# Antibody substitutions against an AbrB family regulator

Our target was an AbrB family transcriptional regulator from Thermoproteaceae.

Target sequence: MGEEEGRRRSRSVDVEGELSKLPVDVSREDDELVVKVGKGRRLPEDEFRNTISKLKRMGFKFDPDTKTWRKRT

Starting antibody Fv: VH: QLQLQESGPGLVKPSETLTLTCTVSGGSISGLFDLWVWIRQPPGKGLEWIGHIDALGDADYNPSLKSRVTVSVDTSKNQFSLKLNSVAATDTALYYCAREDDRRKPGALDIWGQGTLVTVSS VL: QSALTQPASVSGSPGQSITISCTGTSSNIGGRSSISWYQQHPGKAPELMIYKVSERPSGVSDRFSGSKSGNTASLTISGLQAEDEADYYCSSLASNYRTVFGGGTKLTVL

Predicted structure:
Amino acid sequence: MGEEEGRRRSRSVDVEGELSKLPVDVSREDDELVVKVGKGRRLPEDEFRNTISKLKRMGFKFDPDTKTWRKRT
Amino acid sequence: QLQLQESGPGLVKPSETLTLTCTVSGGSISGLFDLWVWIRQPPGKGLEWIGHIDALGDADYNPSLKSRVTVSVDTSKNQFSLKLNSVAATDTALYYCAREDDRRKPGALDIWGQGTLVTVSS
Amino acid sequence: QSALTQPASVSGSPGQSITISCTGTSSNIGGRSSISWYQQHPGKAPELMIYKVSERPSGVSDRFSGSKSGNTASLTISGLQAEDEADYYCSSLASNYRTVFGGGTKLTVL
């Protein structure tokens, strides 16, 4: 069944389910999901860019101090 | 070389909306780690961060201005814009657009426009 | 009121070294490394002088150096020259991922 019959879909998709499909490590710190890209390896550029784009669309913000992507839950 | 240029009116009446556009040339606005930033500086005063946006349209704002400000991006025109509603004399300032490379120089505004003076007056 | 505190003015004579301080909290200085400094001459846009506490962009003189101790970041200008007379601003990418500026410091070269 379609869910977009005139209602705006937000970023309420299953974030953790989407993250499990990406080459990332996920953890939690207090009220944040914390994501590190690469699973310990250097990703090909296309895969890296796709991963970054998806993290941004899910509402994650990059913290350059820790080199992790973060989202409040 | 990447360059930024502000454009828009120099004079805006109180209670109206200020709209400014920044045109990016010599490079693409669509970099994944690029943040496109608006800053202002009232005459004789310091710098105030207004907000930023990335090429996907994800924006964040200074809480003191959030109720009146919108930043938007048009990647097809290589431009991003500022709207500030309900302006008052205290919104008179030089307005700058700038670029932050969040990967290589995080937090740093390494490229600035020349600035455009906006005066709010009857 | 600026989130980061800078002295309103500092002065020095040609050839001397001066230091401009930028004091905040653990959330915007002490616990952060994305701290930058800008030079602004009258009528001009700010120019990035230091990023990541102590890194210099290409083209910036090695007379400019940056450091941090506790909740205070510092910009040091050695071998002071007349063209260093300008306003100087610190900034930080704070823990809420928003940029904050210091209030600015006017450097006068005597």
């Amino acid at each position: 069944m379609g869910e977009e019959e005139g209602r705006r879909r937000s970023r309420s998709v299953d974030v953790e389910g989407e993250l499990s499909k990406l080459p990332v490590d996920v953890s939690r710190e207090d009220d944040e999901l914390v994501v590190k890209v690469g699973k310990g390896r250097r990703l090909p550029e296309d895969e890296f860019r796709n991963t970054i784009s998806k993290l941004k669309r899910m509402g994650f913000k990059f913290d350059p101090d820790t080199k992790t992507w973060r989202k409040r839950t | 070389q990447l360059q930024l240029q502000e454009s828009g009116p120099g004079l805006v009446k109180p209670s109206e909306t200020l709209t400014l556009t920044c045109t990016v040339s010599g490079g693409s606005i669509s970099g994944l780690f690029d943040l496109w930033v608006w800053i202002r500086q009232p005459p004789g005063k310091g710098l105030e961060w207004i907000g930023h946006i990335d090429a996907l349209g994800d924006a964040d704002y200074n809480p003191s201005l959030k109720s009146r400000v919108t930043v938007s991006v048009d990647t097809s025109k290589n431009q991003f814009s500022l709207k500030l509603n309900s302006v008052a004399a205290t919104d008179t300032a030089l307005y700058y657009c700038a670029r932050e490379d969040d990967r290589r120089k995080p937090g740093a505004l390494d490229i600035w426009g020349q600035g455009t003076l906006v005066t709010v007056s009857s | 009121q600026s989130a980061l505190t800078q002295p309103a003015s500092v002065s020095g004579s040609p050839g001397q070294s001066i230091t401009i301080s930028c004091t905040g909290t653990s959330s915007n200085i002490g616990g952060r490394s994305s701290i930058s400094w800008y030079q602004q001459h009258p009528g001009k846009a700010p120019e990035l002088m230091i990023y990541k506490v102590s890194e210099r962009p290409s083209g910036v003189s090695d007379r400019f150096s940056g450091s941090k101790s506790g909740n205070t970041a510092s910009l040091t200008i050695s071998g002071l020259q007349a063209e260093d007379e300008a306003d100087y601003y610190c900034s930080s990418l704070a823990s809420n991922y928003r940029t904050v500026f210091g209030g600015g410091t006017k450097l006068t070269v005597l």

Every structure and binding effect here was computed, and none was tested by experiment.

## H:D54S

We began with H:D54S in CDR-H2, and the predicted effect was strongly negative. (H: and L: mark the heavy and light chains, target residues have no prefix, and each chain is numbered sequentially.) H:D54 had formed a salt bridge with K56, on a target helix. With serine, no reliable binding pose emerged, probably because a short, neutral side chain could not replace that charge pair.

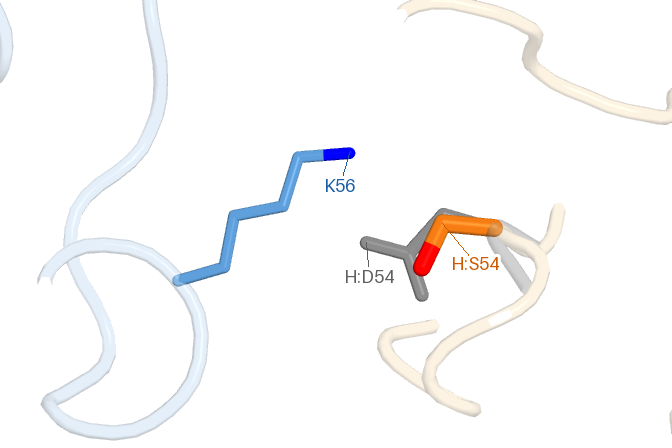
H:D54S overlaid on the starting pose beside K56, with the old side chain gray, the new one orange and the target blue. These views use one predicted model apiece and draw its polar contacts as dashes; the discussion ignores those that don't recur across predictions.

## L:S33H

The next candidate, L:S33H in CDR-L1, was expected to be a much weaker binder. Serine had made two hydrogen bonds to D65 in a target loop, one through the backbone. Histidine left the antibody's placement uncertain, so its rigid, polar ring may have fitted poorly there.

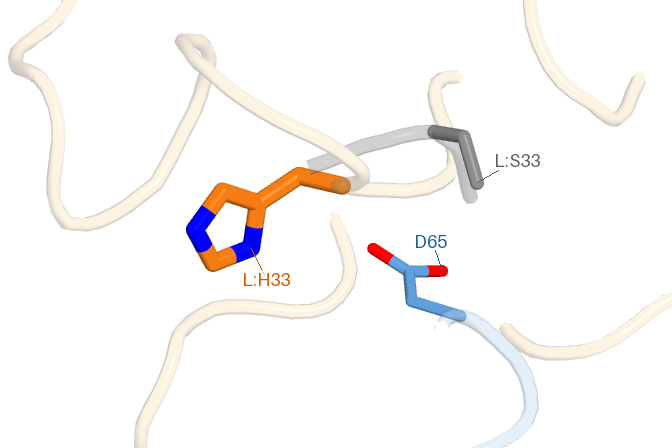
L:S33H overlaid on the starting pose beside target D65.

## L:Y97F

With L:Y97F in CDR-L3, the modelled interaction got stronger. Tyrosine had rested against the strand residues K61, D63 and R70. Phenylalanine kept all three and added F62, perhaps because the ring settled more closely without its hydroxyl. This candidate became the parent sequence, the best so far and the basis for further substitutions.

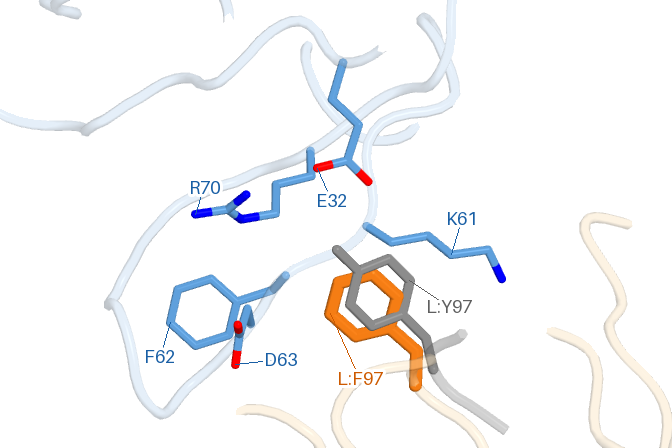
L:Y97F among target E32, K61, F62, D63 and R70.

## L:F97V

At the same position, L:F97V was predicted to destabilize the complex severely. Phenylalanine had lain across K61, F62, D63 and R70, whereas valine gave no convincing pose. A small, branched side chain presumably could not cover the surface that either aromatic ring had reached.

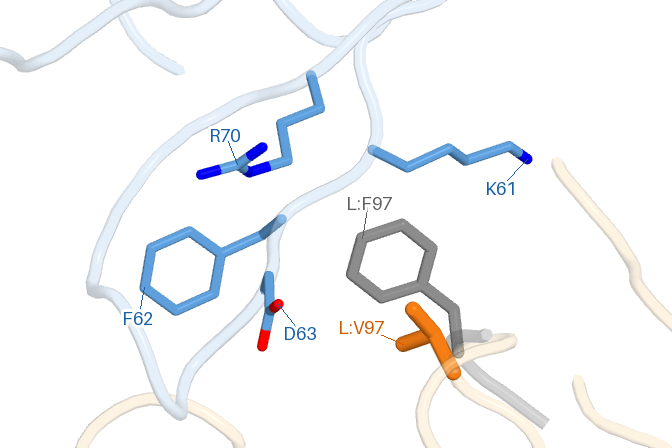
L:F97V with target K61, F62, D63 and R70.

## L:S33H alongside L:F97

L:S33H then returned, this time with L:F97 present, and was predicted to be highly deleterious. Serine's hydrogen bonds to D65 again gave way to an unresolved binding mode. The change in CDR-L3 had apparently done nothing to accommodate histidine here.

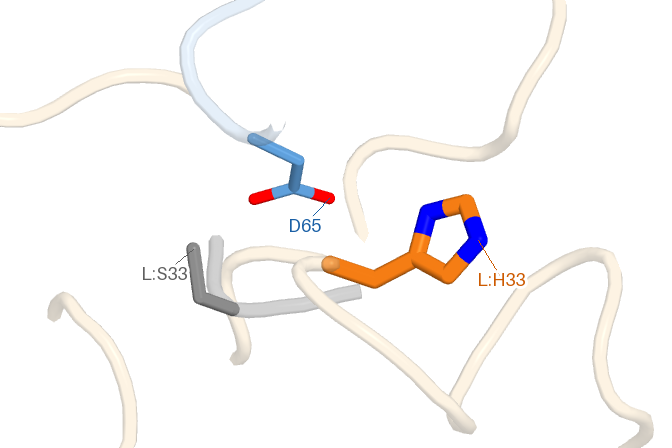
L:S33H superimposed on the parent pose near target D65.

## H:L32I

Over in CDR-H1, H:L32I made the modelled interaction weaker. Leucine had nestled against R49, I52 and S53 on the helix. Isoleucine preserved the backbone hydrogen bond to K56 but traded packing on R49 for packing on K56, while L:F97 lost touch with F62. Moving the branch closer to the backbone may have shifted how the whole antibody sat.

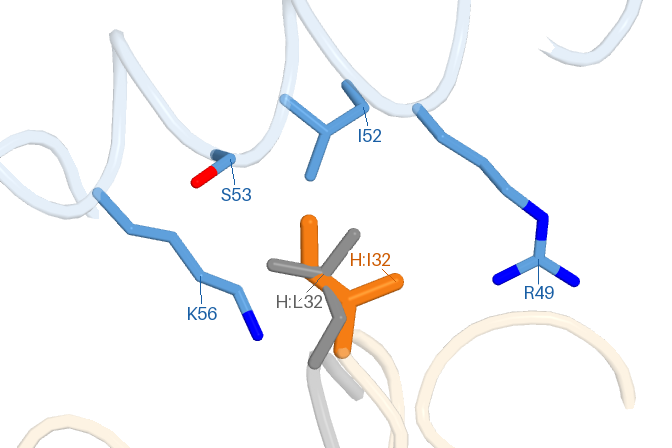
H:L32I beside target R49, I52, S53 and K56.

## H:L32W

For H:L32W, the predicted effect was large and negative. In place of leucine's fit against R49, I52 and S53, we saw no dependable arrangement of the complex. Together with isoleucine, this suggested a site sensitive to shape, where being hydrophobic was not enough.

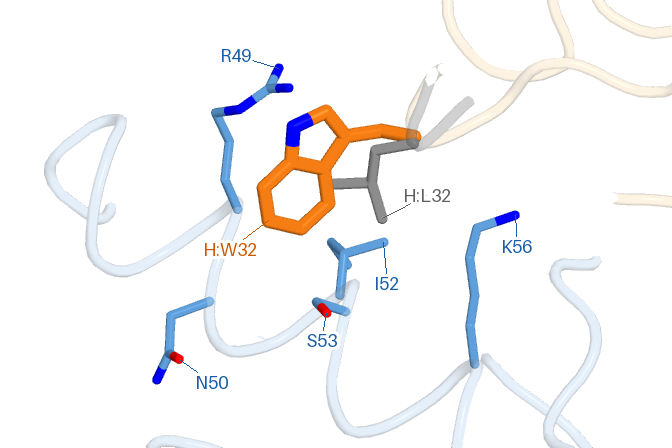
H:L32W overlaid on the parent pose with target R49, N50, I52, S53 and K56.

## L:R32H

Back in CDR-L1, L:R32H was expected to give a far weaker binder. Arginine had formed salt bridges with both D63 and D65 and also leaned against D65. Histidine is shorter and mostly uncharged at neutral pH, which could explain why this candidate had no well-defined pose.

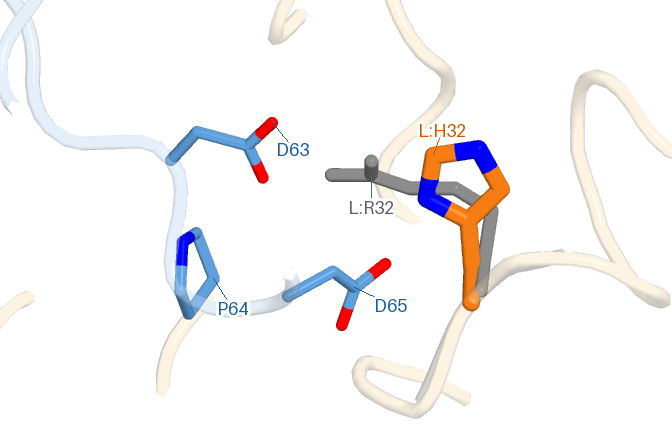
L:R32H placed on the parent pose near target D63, P64 and D65.

## L:S34L

Two positions along, L:S34L was predicted to be strongly deleterious. Serine had only grazed P64 and D65, yet with leucine the antibody could not be placed reliably. There may have been too little room beside the target loop for the larger side chain.

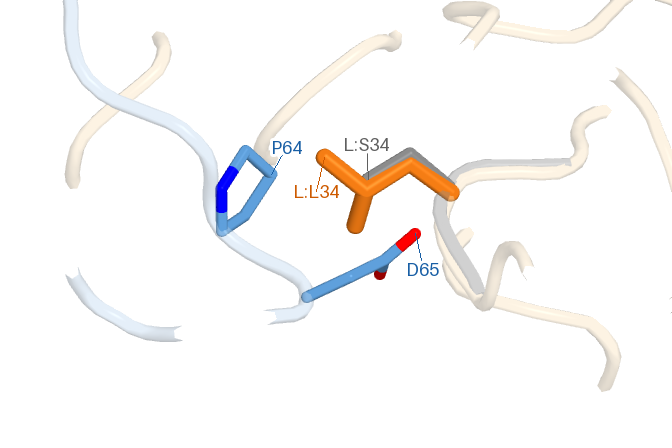
L:S34L overlaid on the parent pose beside target P64 and D65.

## L:R32K

The substitution L:R32K was predicted to destabilize the complex. Lysine retained the packing and salt bridge with D65 but lost the bridge to D63. Positive charge alone seemed insufficient: arginine's broad guanidinium group could span two carboxylates, while lysine's amine reached one.

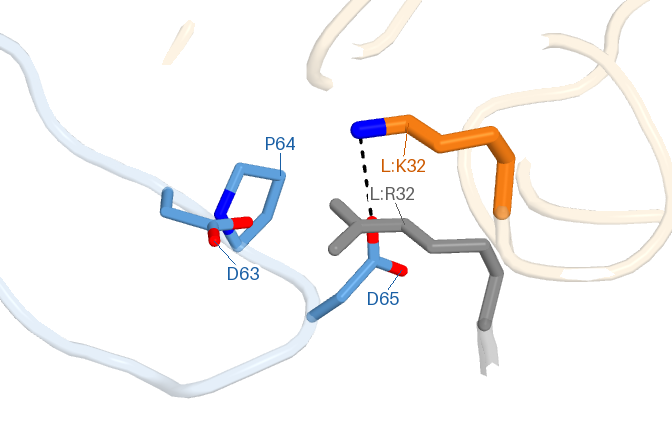
L:R32K with target D63, P64 and D65.

## H:R103W

In CDR-H3, H:R103W was predicted to be beneficial. Arginine had paired with E45 and touched F48, but it also sat near the like charge of R49. Tryptophan instead lay against F62 and K67 and made a backbone hydrogen bond to K67.

Other contacts moved too. H:L32 gained F48 and lost S53, H:F33 gained F62 and W69, H:L56 lost R57, and L:F97 lost F62. Relief of charge repulsion and new aromatic packing plausibly outweighed the losses. This candidate became the parent sequence.

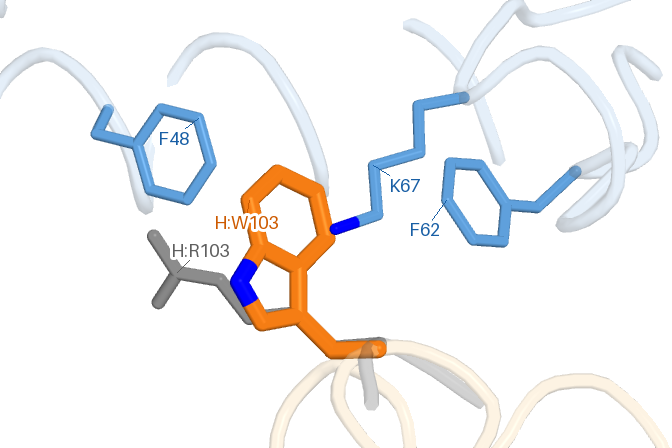
H:R103W with target F48, F62 and K67, the previous antibody overlaid on the new pose.

## L:S33L

Next came L:S33L, whose predicted effect was positive. In the parent sequence, serine by then held D65 only through the backbone hydrogen bond. Leucine kept that bond and added packing against D65. Its flexible aliphatic side chain may have fitted where histidine's ring could not, although histidine had been tried only before H:R103W. The substitution was carried forward.

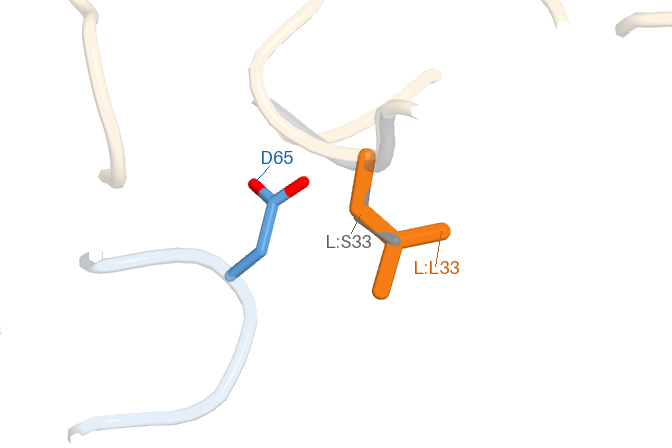
L:S33L beside target D65.

## H:D58G

H:D58G in CDR-H2 was predicted to be roughly neutral. Aspartate had formed a salt bridge with K61, and glycine made no lasting contact with the target. That bridge apparently contributed little overall, perhaps because pairing the charges barely repaid the cost of displacing their water. The parent sequence kept H:D58.

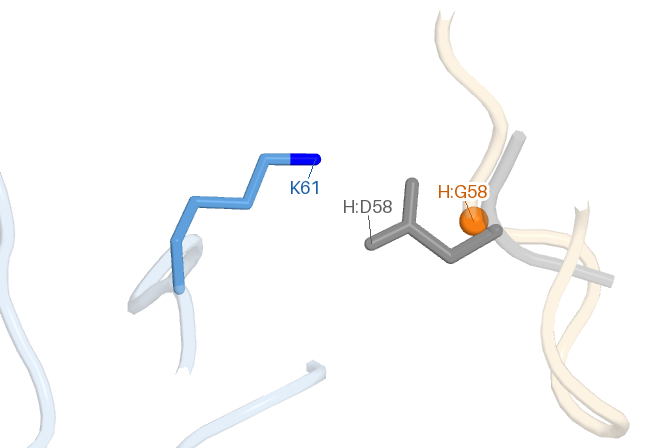
H:D58G near target K61.

## L:R32K alongside H:W103 and L:L33

When L:R32K was repeated in the updated parent sequence, the modelled interaction got much weaker. Arginine had still been bridging D63 and D65, and this time lysine yielded no trustworthy pose. The contacts did not explain why the penalty was larger than before.

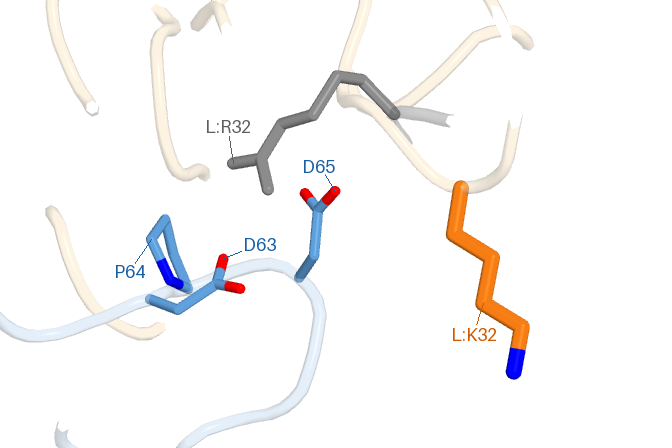
L:R32K superimposed on the parent pose with target D63, P64 and D65.

## L:R32H alongside H:W103 and L:L33

In that same background, L:R32H was predicted to destabilize the complex greatly. Histidine made a hydrogen bond to D65, but both salt bridges and the packing on D65 were gone. That lone bond seemed a poor exchange for arginine's hold on the acidic pair.

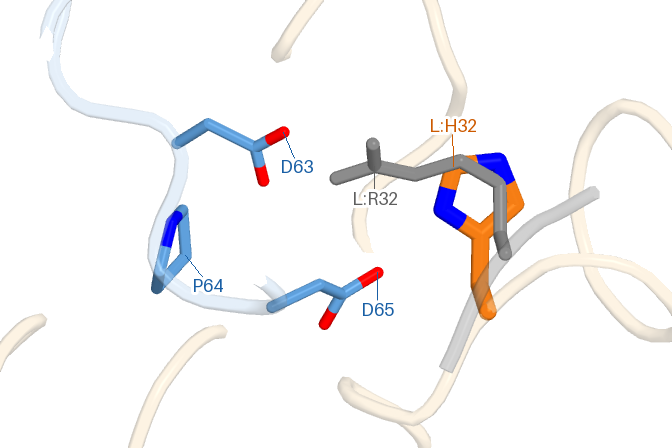
L:R32H beside target D63, P64 and D65.

## H:R103W + L:S33L + L:Y97F

The best candidate overall carried H:R103W + L:S33L + L:Y97F. It was expected to be a far stronger binder than the start, and its interface was modelled with confidence.

Its sequence: VH: QLQLQESGPGLVKPSETLTLTCTVSGGSISGLFDLWVWIRQPPGKGLEWIGHIDALGDADYNPSLKSRVTVSVDTSKNQFSLKLNSVAATDTALYYCAREDDWRKPGALDIWGQGTLVTVSS VL: QSALTQPASVSGSPGQSITISCTGTSSNIGGRLSISWYQQHPGKAPELMIYKVSERPSGVSDRFSGSKSGNTASLTISGLQAEDEADYYCSSLASNFRTVFGGGTKLTVL

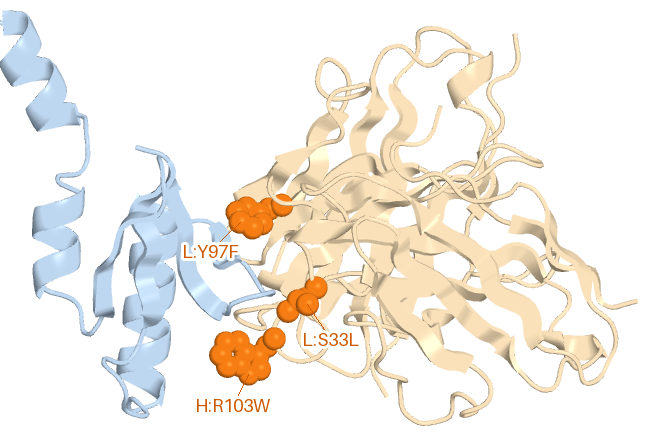
The whole complex, with the target pale blue, the antibody pale orange and the side chains of H:R103W + L:S33L + L:Y97F as orange spheres.

So what did this target want from a binder? Around D63, P64 and D65, the predictions favored arginine at L:32 to reach both acids, leucine at L:33 for packing, and a small serine at L:34, which hydrogen bonded to D65 in the final model. H:D102, H:P106 and L:L93 touched P64 but were never varied.

Along the helix, they favored aspartate at H:54 opposite K56 and leucine at H:32, with the untested H:F33 and H:L56 adding packing. Against the strands, they favored aromatic rings: tryptophan at H:103 and phenylalanine at L:97. The charge at H:58 appeared dispensable.

The choices to avoid, by these predictions, were serine at H:54, lysine or histidine at L:32, histidine at L:33, leucine at L:34, valine at L:97, and isoleucine or tryptophan at H:32.